The nanobody in this series covers a mostly helical patch on a DUF465 domain-containing protein from Campylobacterales, a surface lined with histidines and acidic side chains.

Target: MFHEYRDEIKALKNKNPHFNKIFEEHNALDDEISTLETHNADDLKVSTLKKKKLHLKDEIFHMIQEYRAGLI

Starting nanobody: QVQLVESGGALVQPGGSLRLSCAASGFTSGDSTMRWYRQAPGKEREWVAYISDRIGSISYEDSVKGRFTISRDDARNTVYLQMNSLKPEDTAVYYCAKITFERGRIVQASWGQGTQVTVSS

Here is the predicted structure of the unmutated complex.
């Protein structure tokens, strides 16, 4: 959960179109996965989406830390 | 301490291809990221491509998707940017950056000196 970086996320969403795109995509995937698990969806499909979400979360976290360090 | 050396920049005609290299020296951890940036004269530096070492995440700036491919050769500690279908607007100095993390904190950040790519109009 990214709640402890709310200020950084707000700043990055406003200044960096790529960050905004991957953050929105992450949240959309989170919602999609939640809906599919509620309806007992195919395990392979859910696993594929979770891998994509993990990659987005990884970049989001790295960008947050880069921003905090003044590198972006 | 990590040093980065970019190479492969050249003058090419529109539609041409180039492969840029970013060679890292020194020890690198498995939790690092490599990014390509570019800066055209009189413009702000813009992000181009991203690759992570730990899980191999890759992303691209929208204007280069489908034309540029980032890749990594771990044996050579080198990251590549394959640039195809080059356009005059791709003219810029291209920089690589490597950022190393330990336990979610940045412990090292390195920038290369840049390599010039010129696409003649």
């Amino acid at each position: 959960m990214f709640h402890e970086y709310r200020d950084e996320i707000k700043a990055l969403k406003n200044k960096n179109p790529h960050f905004n795109k991957i953050f929105e995509e992450h949240n959309a995937l989170d919602d999609e996965i939640s809906t599919l698990e509620t309806h007992n969806a195919d395990d392979l499909k859910v696993s594929t989406l979770k891998k994509k979400k993990l990659h987005l979360k990884d970049e989001i976290f790295h960008m947050i830390q880069e921003y905090r360090a003044g590198l972006i | 301490q990590v040093q980065l050396v970019e190479s492969g920049g050249a003058l090419v005609q529109p539609g041409g291809s180039l492969r840029l290299s970013c060679a890292a020296s020194g020890f690198t951890s498995g939790d690092s990221t490599m990014r390509w940036y570019r800066q055209a004269p009189g413009k702000e530096r813009e992000w181009v491509a991203y690759i992570s070492d730990r899980i191999g995440s890759i992303s691209y700036e929208d204007s280069v998707k489908g034309r540029f491919t980032i890749s990594r050769d771990d044996a050579r500690n080198t990251v590549y940017l394959q640039m195809n279908s080059l356009k005059p607007e791709d003219t810029a100095v291209y920089y690589c950056a490597k950022i190393t993390f330990e336990r979610g904190r940045i412990v090292q950040a390195s920038w290369g000196q840049g390599t010039q790519v010129t696409v003649s109009s």

All structures and binding effects here are computed: plausible, but unmeasured. Each variant is built on and compared with the template, the best design so far. Swapped residues belong to the binder, and the partners they touch belong to the target.

Binder R35 forms salt bridges with target E59 and E66, while binder S57 hydrogen-bonds to H55. What's the binding verdict on R35N/S57Y?

Prediction: Unfavorable, with much weaker binding. No reliable complex emerges. Losing a positive charge beside two glutamates could explain it, as could crowding by the tyrosine.

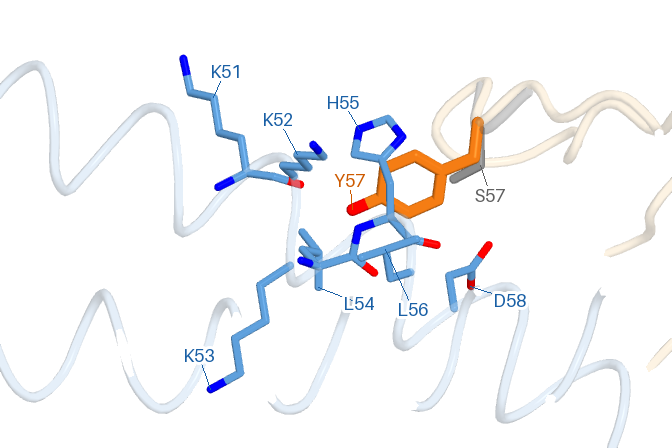
S57Y overlaid on the template's pose near target H55, with the old side chain gray, the new one orange and target residues blue. The close-ups each come from a single predicted structure, whose polar contacts are dashed; only those that persist from model to model count as bonds in the text.

Y50, in CDR2, hydrogen-bonds to D58 and H62; G104, in CDR3, grazes F61 and Q65. Is Y50R/G104I a stronger binder than the template, or a weaker one?

Prediction: A far weaker one. Its placement is uncertain. Arginine may be a poor substitute for the ring despite the nearby acids, or the loop may not accommodate isoleucine.

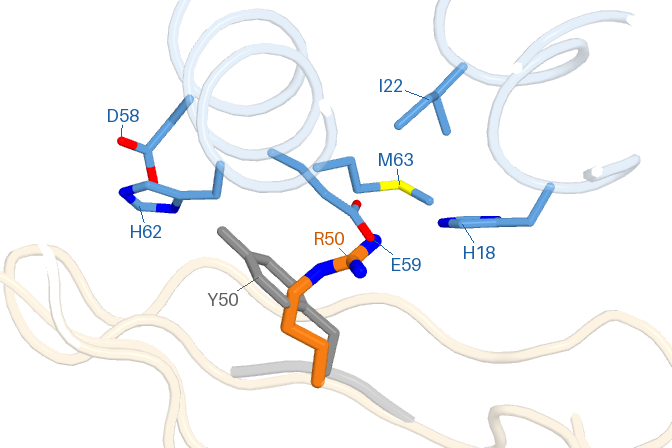
Y50R overlaid on the template's pose near target D58, E59 and H62.

I99, in CDR3, rests against E66. How would I99N change the interaction with the target?

Prediction: It would strengthen it. N99 keeps the contact and adds a hydrogen bond, so an amide probably suits this carboxylate better than a hydrocarbon does. The whole binder also shifts. Its T33 leaves H62 to hydrogen-bond with E66, its R35 loses the E59 bridge and reaches I72, and its Y50 replaces its W47 against H18. I99N joins the template.

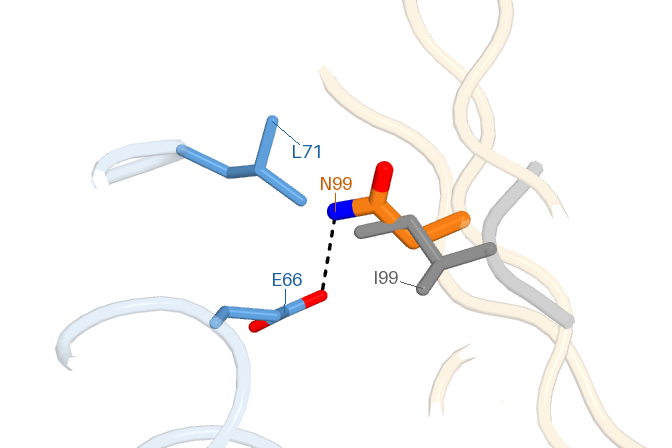
I99N beside target E66 and L71.

S57 now hydrogen-bonds to H18 and E59, and F101 lies against H62 and E66. How does S57R/F101W rate as a modification?

Prediction: Very harmful, most likely. No convincing binding mode remains. Both swaps enlarge side chains already touching the target, so either might overfill its space.

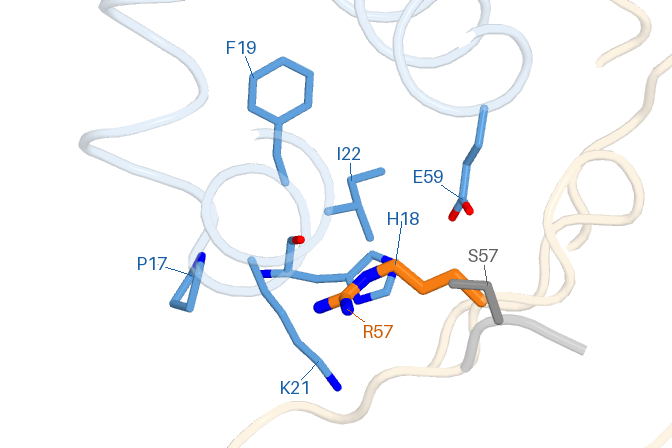
S57R overlaid on the template's pose near target H18 and E59.

S52 touches E59, while G104 only brushes F61, H62 and Q65. How does S52Y/G104Y look for binding?

Prediction: Promising, as binding improves. Y52 covers E59 and H62, and Y104 lies against D58, F61 and H62 with a hydrogen bond to D58. The rings seem to fill space the small residues left open, though their contributions can't be separated. Both enter the template.

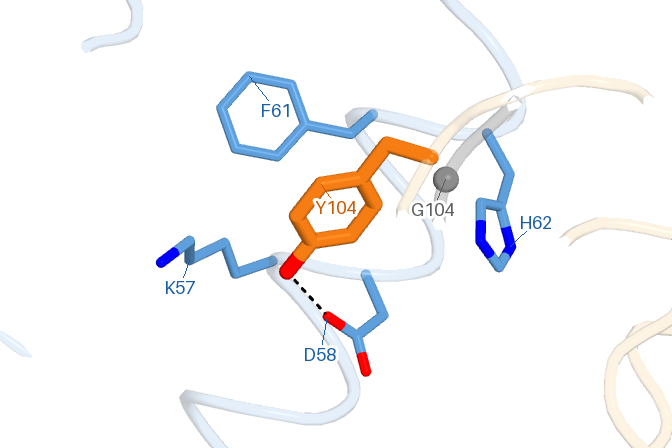
G104Y beside target D58, F61 and H62.

Y52 leans on E59 and H62, and N99 hydrogen-bonds to E66. What's the verdict on Y52R/N99R?

Prediction: Strongly unfavorable, with weaker binding. The binder has no well-defined position. Arginines beside glutamates sound attractive, but fit may matter more than charge at one or both sites.

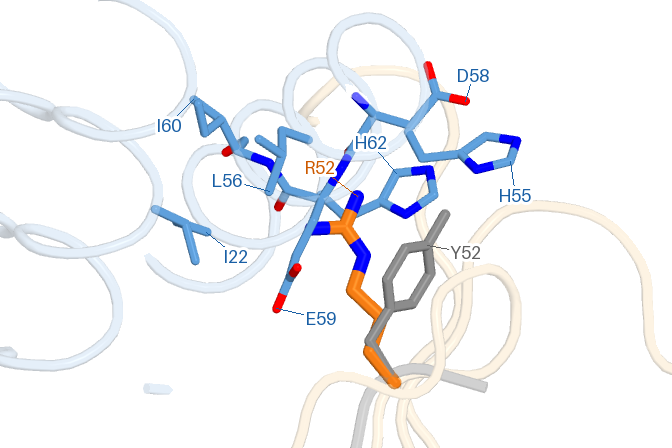
Y52R overlaid on the template's pose near target E59 and H62.

With N99 hydrogen-bonded to E66, does the reversal N99I make a stronger binder or a weaker one?

Prediction: A much weaker one. The complex can't be placed with confidence. This single swap suggests that the polar contact with E66 still matters with both new tyrosines present.

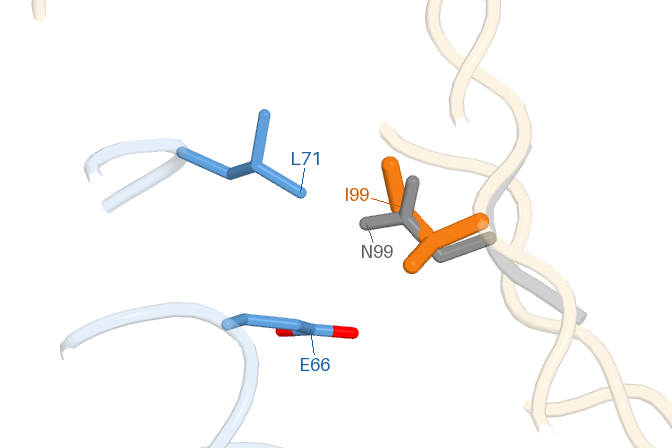
N99I beside target E66 and L71.

In CDR2, D53 has no steady partner and I55 sits against H55. How would D53E/I55T change the interaction?

Prediction: It would strengthen it. T55 still touches H55 and E53 remains unpartnered, so the contacts don't explain the gain. The template takes both swaps.

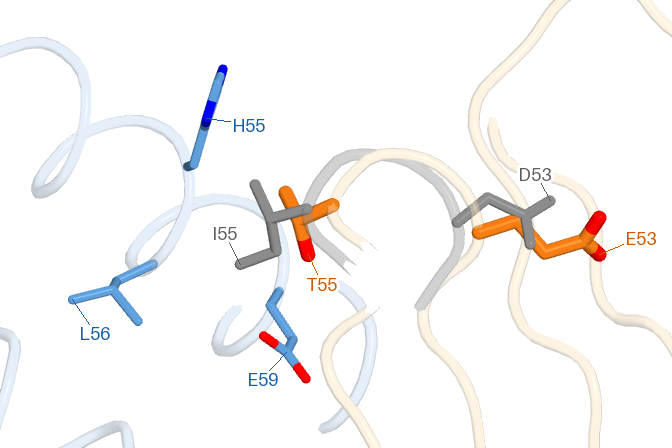
I55T and D53E with target H55, L56 and E59.

In CDR1, T33 hydrogen-bonds to E66, while R35 forms a salt bridge with it and touches I72. How should we rate T33F/R35N?

Prediction: Severely harmful, most likely. No dependable pose appears. Phenylalanine has no hydroxyl and asparagine no charge, so E66 probably loses two interactions at once.

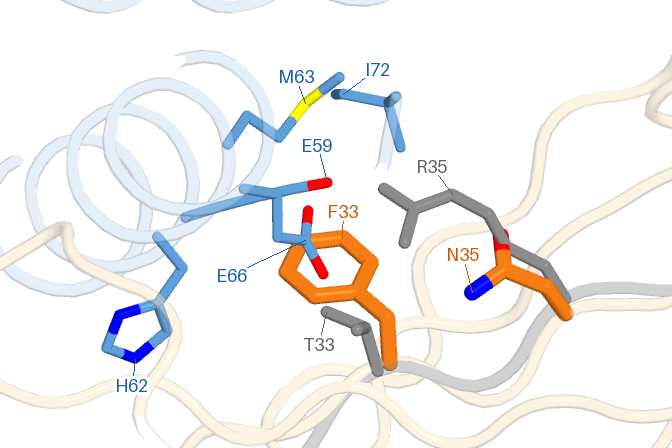
T33F/R35N overlaid on the template's pose near target E66 and I72.

Y104 contacts M1, D58 and F61, with a hydrogen bond to D58. How does Y104W look?

Prediction: Unremarkable, with binding about the same. W104 keeps those contacts, hydrogen bond included, and also reaches K57. Either aromatic hydrogen-bond donor appears to serve. The template retains tyrosine.

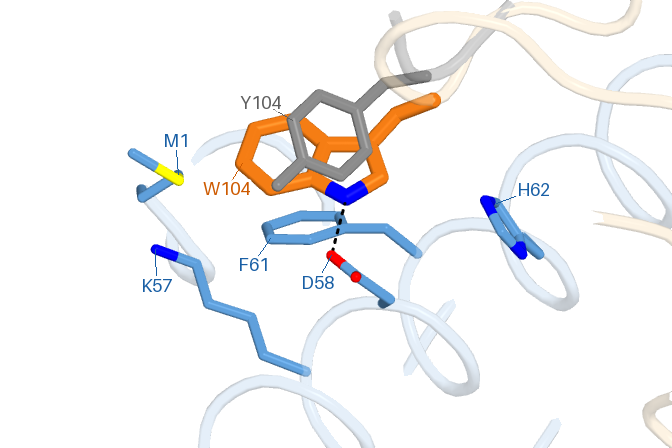
Y104W beside target M1, K57, D58 and F61.

D31 hydrogen-bonds to H62 near the like-charged D58. Y50 touches H18 and hydrogen-bonds to E59. What's the verdict on D31A/Y50F?

Prediction: Unfavorable, with far weaker binding. The bound arrangement is unresolved. Each swap removes a hydrogen-bonding group, and either loss could be responsible.

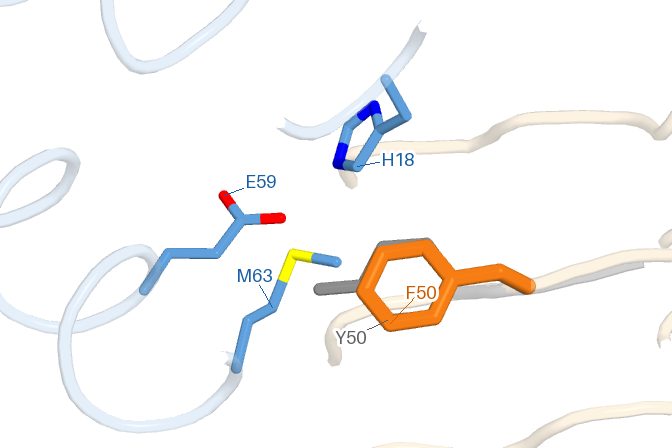
Y50F beside target H18, E59 and M63.

I106, in CDR3, nestles against Q65 and E66. Is I106Q stronger or weaker than the template?

Prediction: Much weaker. No clear binding geometry emerges. Although its neighbors are polar, isoleucine may fit their carbon stems in a way that flexible glutamine can't.

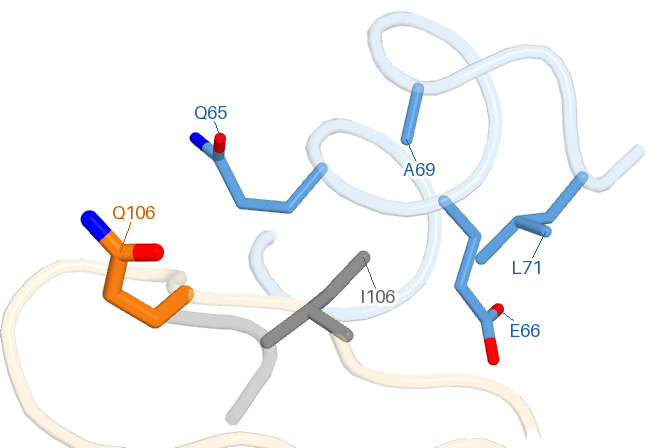
I106Q overlaid on the template's pose near target Q65 and E66.

R35 pairs with E66 and touches I72; Y104 hydrogen-bonds to D58 alongside M1 and F61. What would R35Y/Y104F do to the interaction?

Prediction: It would weaken it greatly. The pose becomes unreliable. The swaps remove the charge facing E66 and the hydroxyl facing D58. The earlier variants lacking R35 also fare badly, but each carries a second swap.

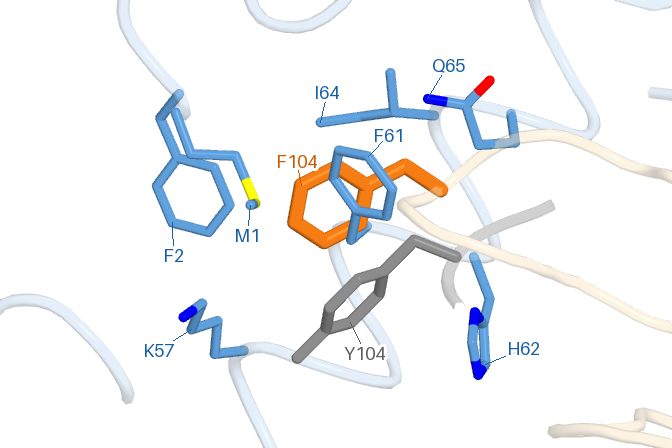
Y104F overlaid on the template's pose near target M1 and F61.

D31 and N99 hydrogen-bond to H62 and E66, respectively. How does D31I/N99I rate?

Prediction: Very harmful, most likely. I31 touches H62 without the bond, and I99 meets L71 instead of E66, while binder A109 loses its L71 contact. Binder Y52 and the backbone of binder R103 gain hydrogen bonds to H62, apparently too little compensation.

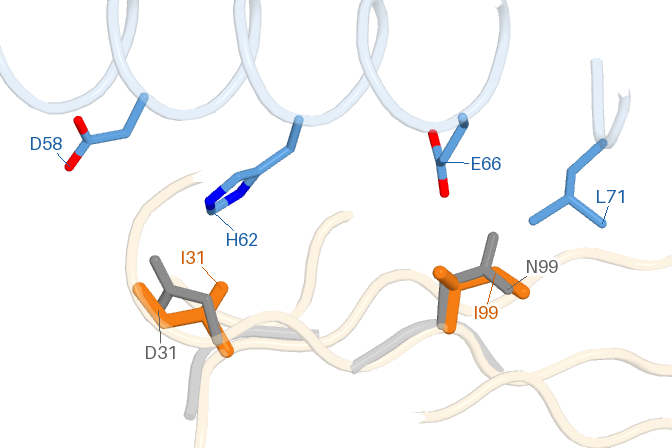
N99I and D31I with target D58, H62, E66 and L71.

Y50 contacts H18 and hydrogen-bonds to E59, and its CDR2 neighbor R54 forms a salt bridge with D58. How does Y50L/R54Y look for binding?

Prediction: Poor; binding deteriorates sharply. Where the binder sits is unclear. Leucine can't keep the hydrogen bond and tyrosine can't keep the salt bridge, so either swap could be to blame.

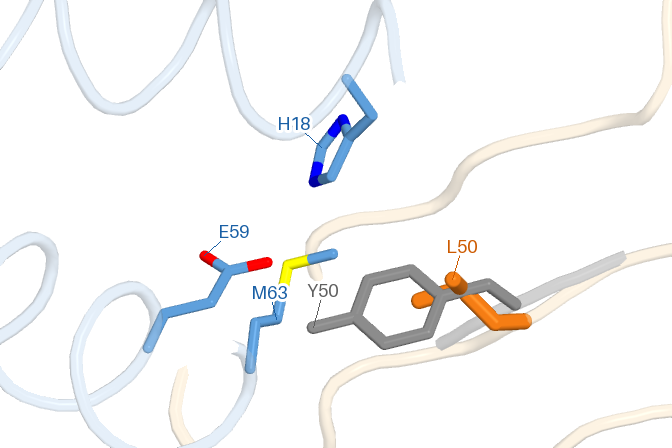
Y50L overlaid on the template's pose near target H18, E59 and M63.

D31 bonds to H62 close to the acidic D58, while Y50 spans H18 and E59. What's the verdict on D31K/Y50H?

Prediction: Unfavorable, with much weaker binding. No trustworthy complex results. Lysine should relieve the repulsion from D58, but it may give up the H62 bond, and the shorter histidine may not reach E59.

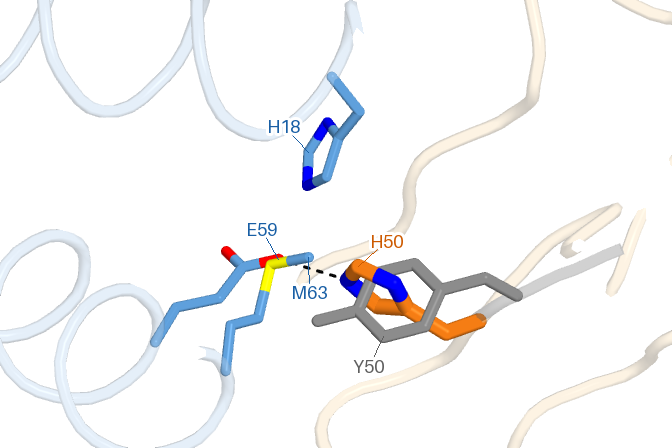
Y50H beside target H18, E59 and M63.

N99 bonds to E66, whereas E102, also in CDR3, has no lasting target contact. Is N99I/E102L a stronger binder or a weaker one?

Prediction: A far weaker one. Again I99 meets L71 and binder A109 loses it, while L102 finds no steady partner. Given the result for N99I alone, the missing E66 bond is the likely cause.

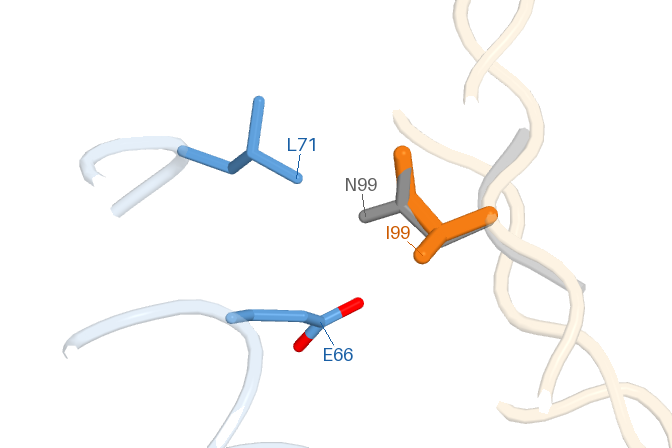
N99I beside target E66 and L71.

D31, in CDR1, rests on H62 and hydrogen-bonds to it, with the negative charge of D58 nearby. How would D31I alone change the interaction?

Prediction: It would weaken it greatly. I31 still touches H62 but can't bond to it. Binder Y52 and the backbone of binder R103 gain hydrogen bonds to H62, and binder T33 presses against E66. The aspartate's bond seems to be worth more than these gains and the relief of charge repulsion together.

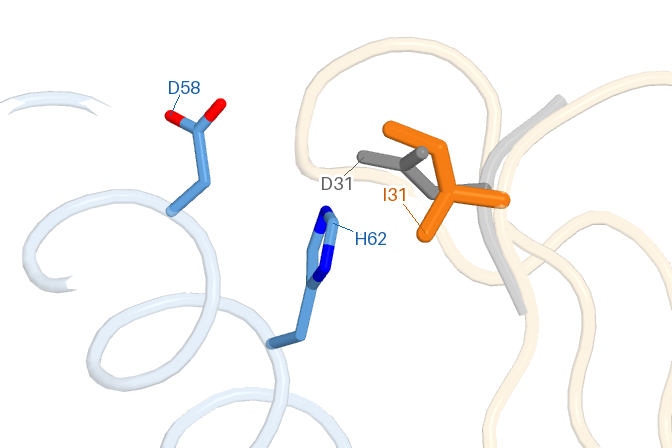
D31I beside target D58 and H62.

The best design overall carries S52Y/D53E/I55T/I99N/G104Y. It is predicted to bind far better than the starting nanobody, through a confidently modelled interface.

Final nanobody: QVQLVESGGALVQPGGSLRLSCAASGFTSGDSTMRWYRQAPGKEREWVAYIYERTGSISYEDSVKGRFTISRDDARNTVYLQMNSLKPEDTAVYYCAKNTFERYRIVQASWGQGTQVTVSS

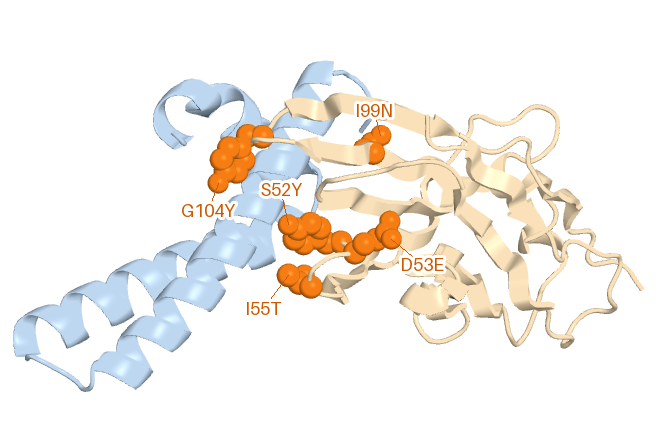
The final complex, with the target pale blue, the binder pale orange and the side chains that differ from the start shown as orange spheres.

The predictions favor a binder that gives this target's acidic residues well-fitted polar partners. Target E66 is met by binder T33, R35 and N99, with the clearest evidence for the amide at 99. Target E59 takes hydrogen bonds from the hydroxyls of binder Y50 and S57, and target D58 pairs with binder R54. Binder position 31 favors aspartate over isoleucine beside target H62, despite the like charge nearby.

Around these bonds, the predictions favor close packing from the binder: tyrosine at 52, phenylalanine at 101, tyrosine or tryptophan at 104, and nonpolar isoleucine at 106. Binder E53 and T55 help as a pair, for no evident reason.

The clearest things to avoid are isoleucine at 31 or 99 and glutamine at 106, each predicted to be damaging on its own. Replacing R35 or Y50, or adding arginines simply because the surface is acidic, also looks unfavorable, though that evidence comes only from paired swaps.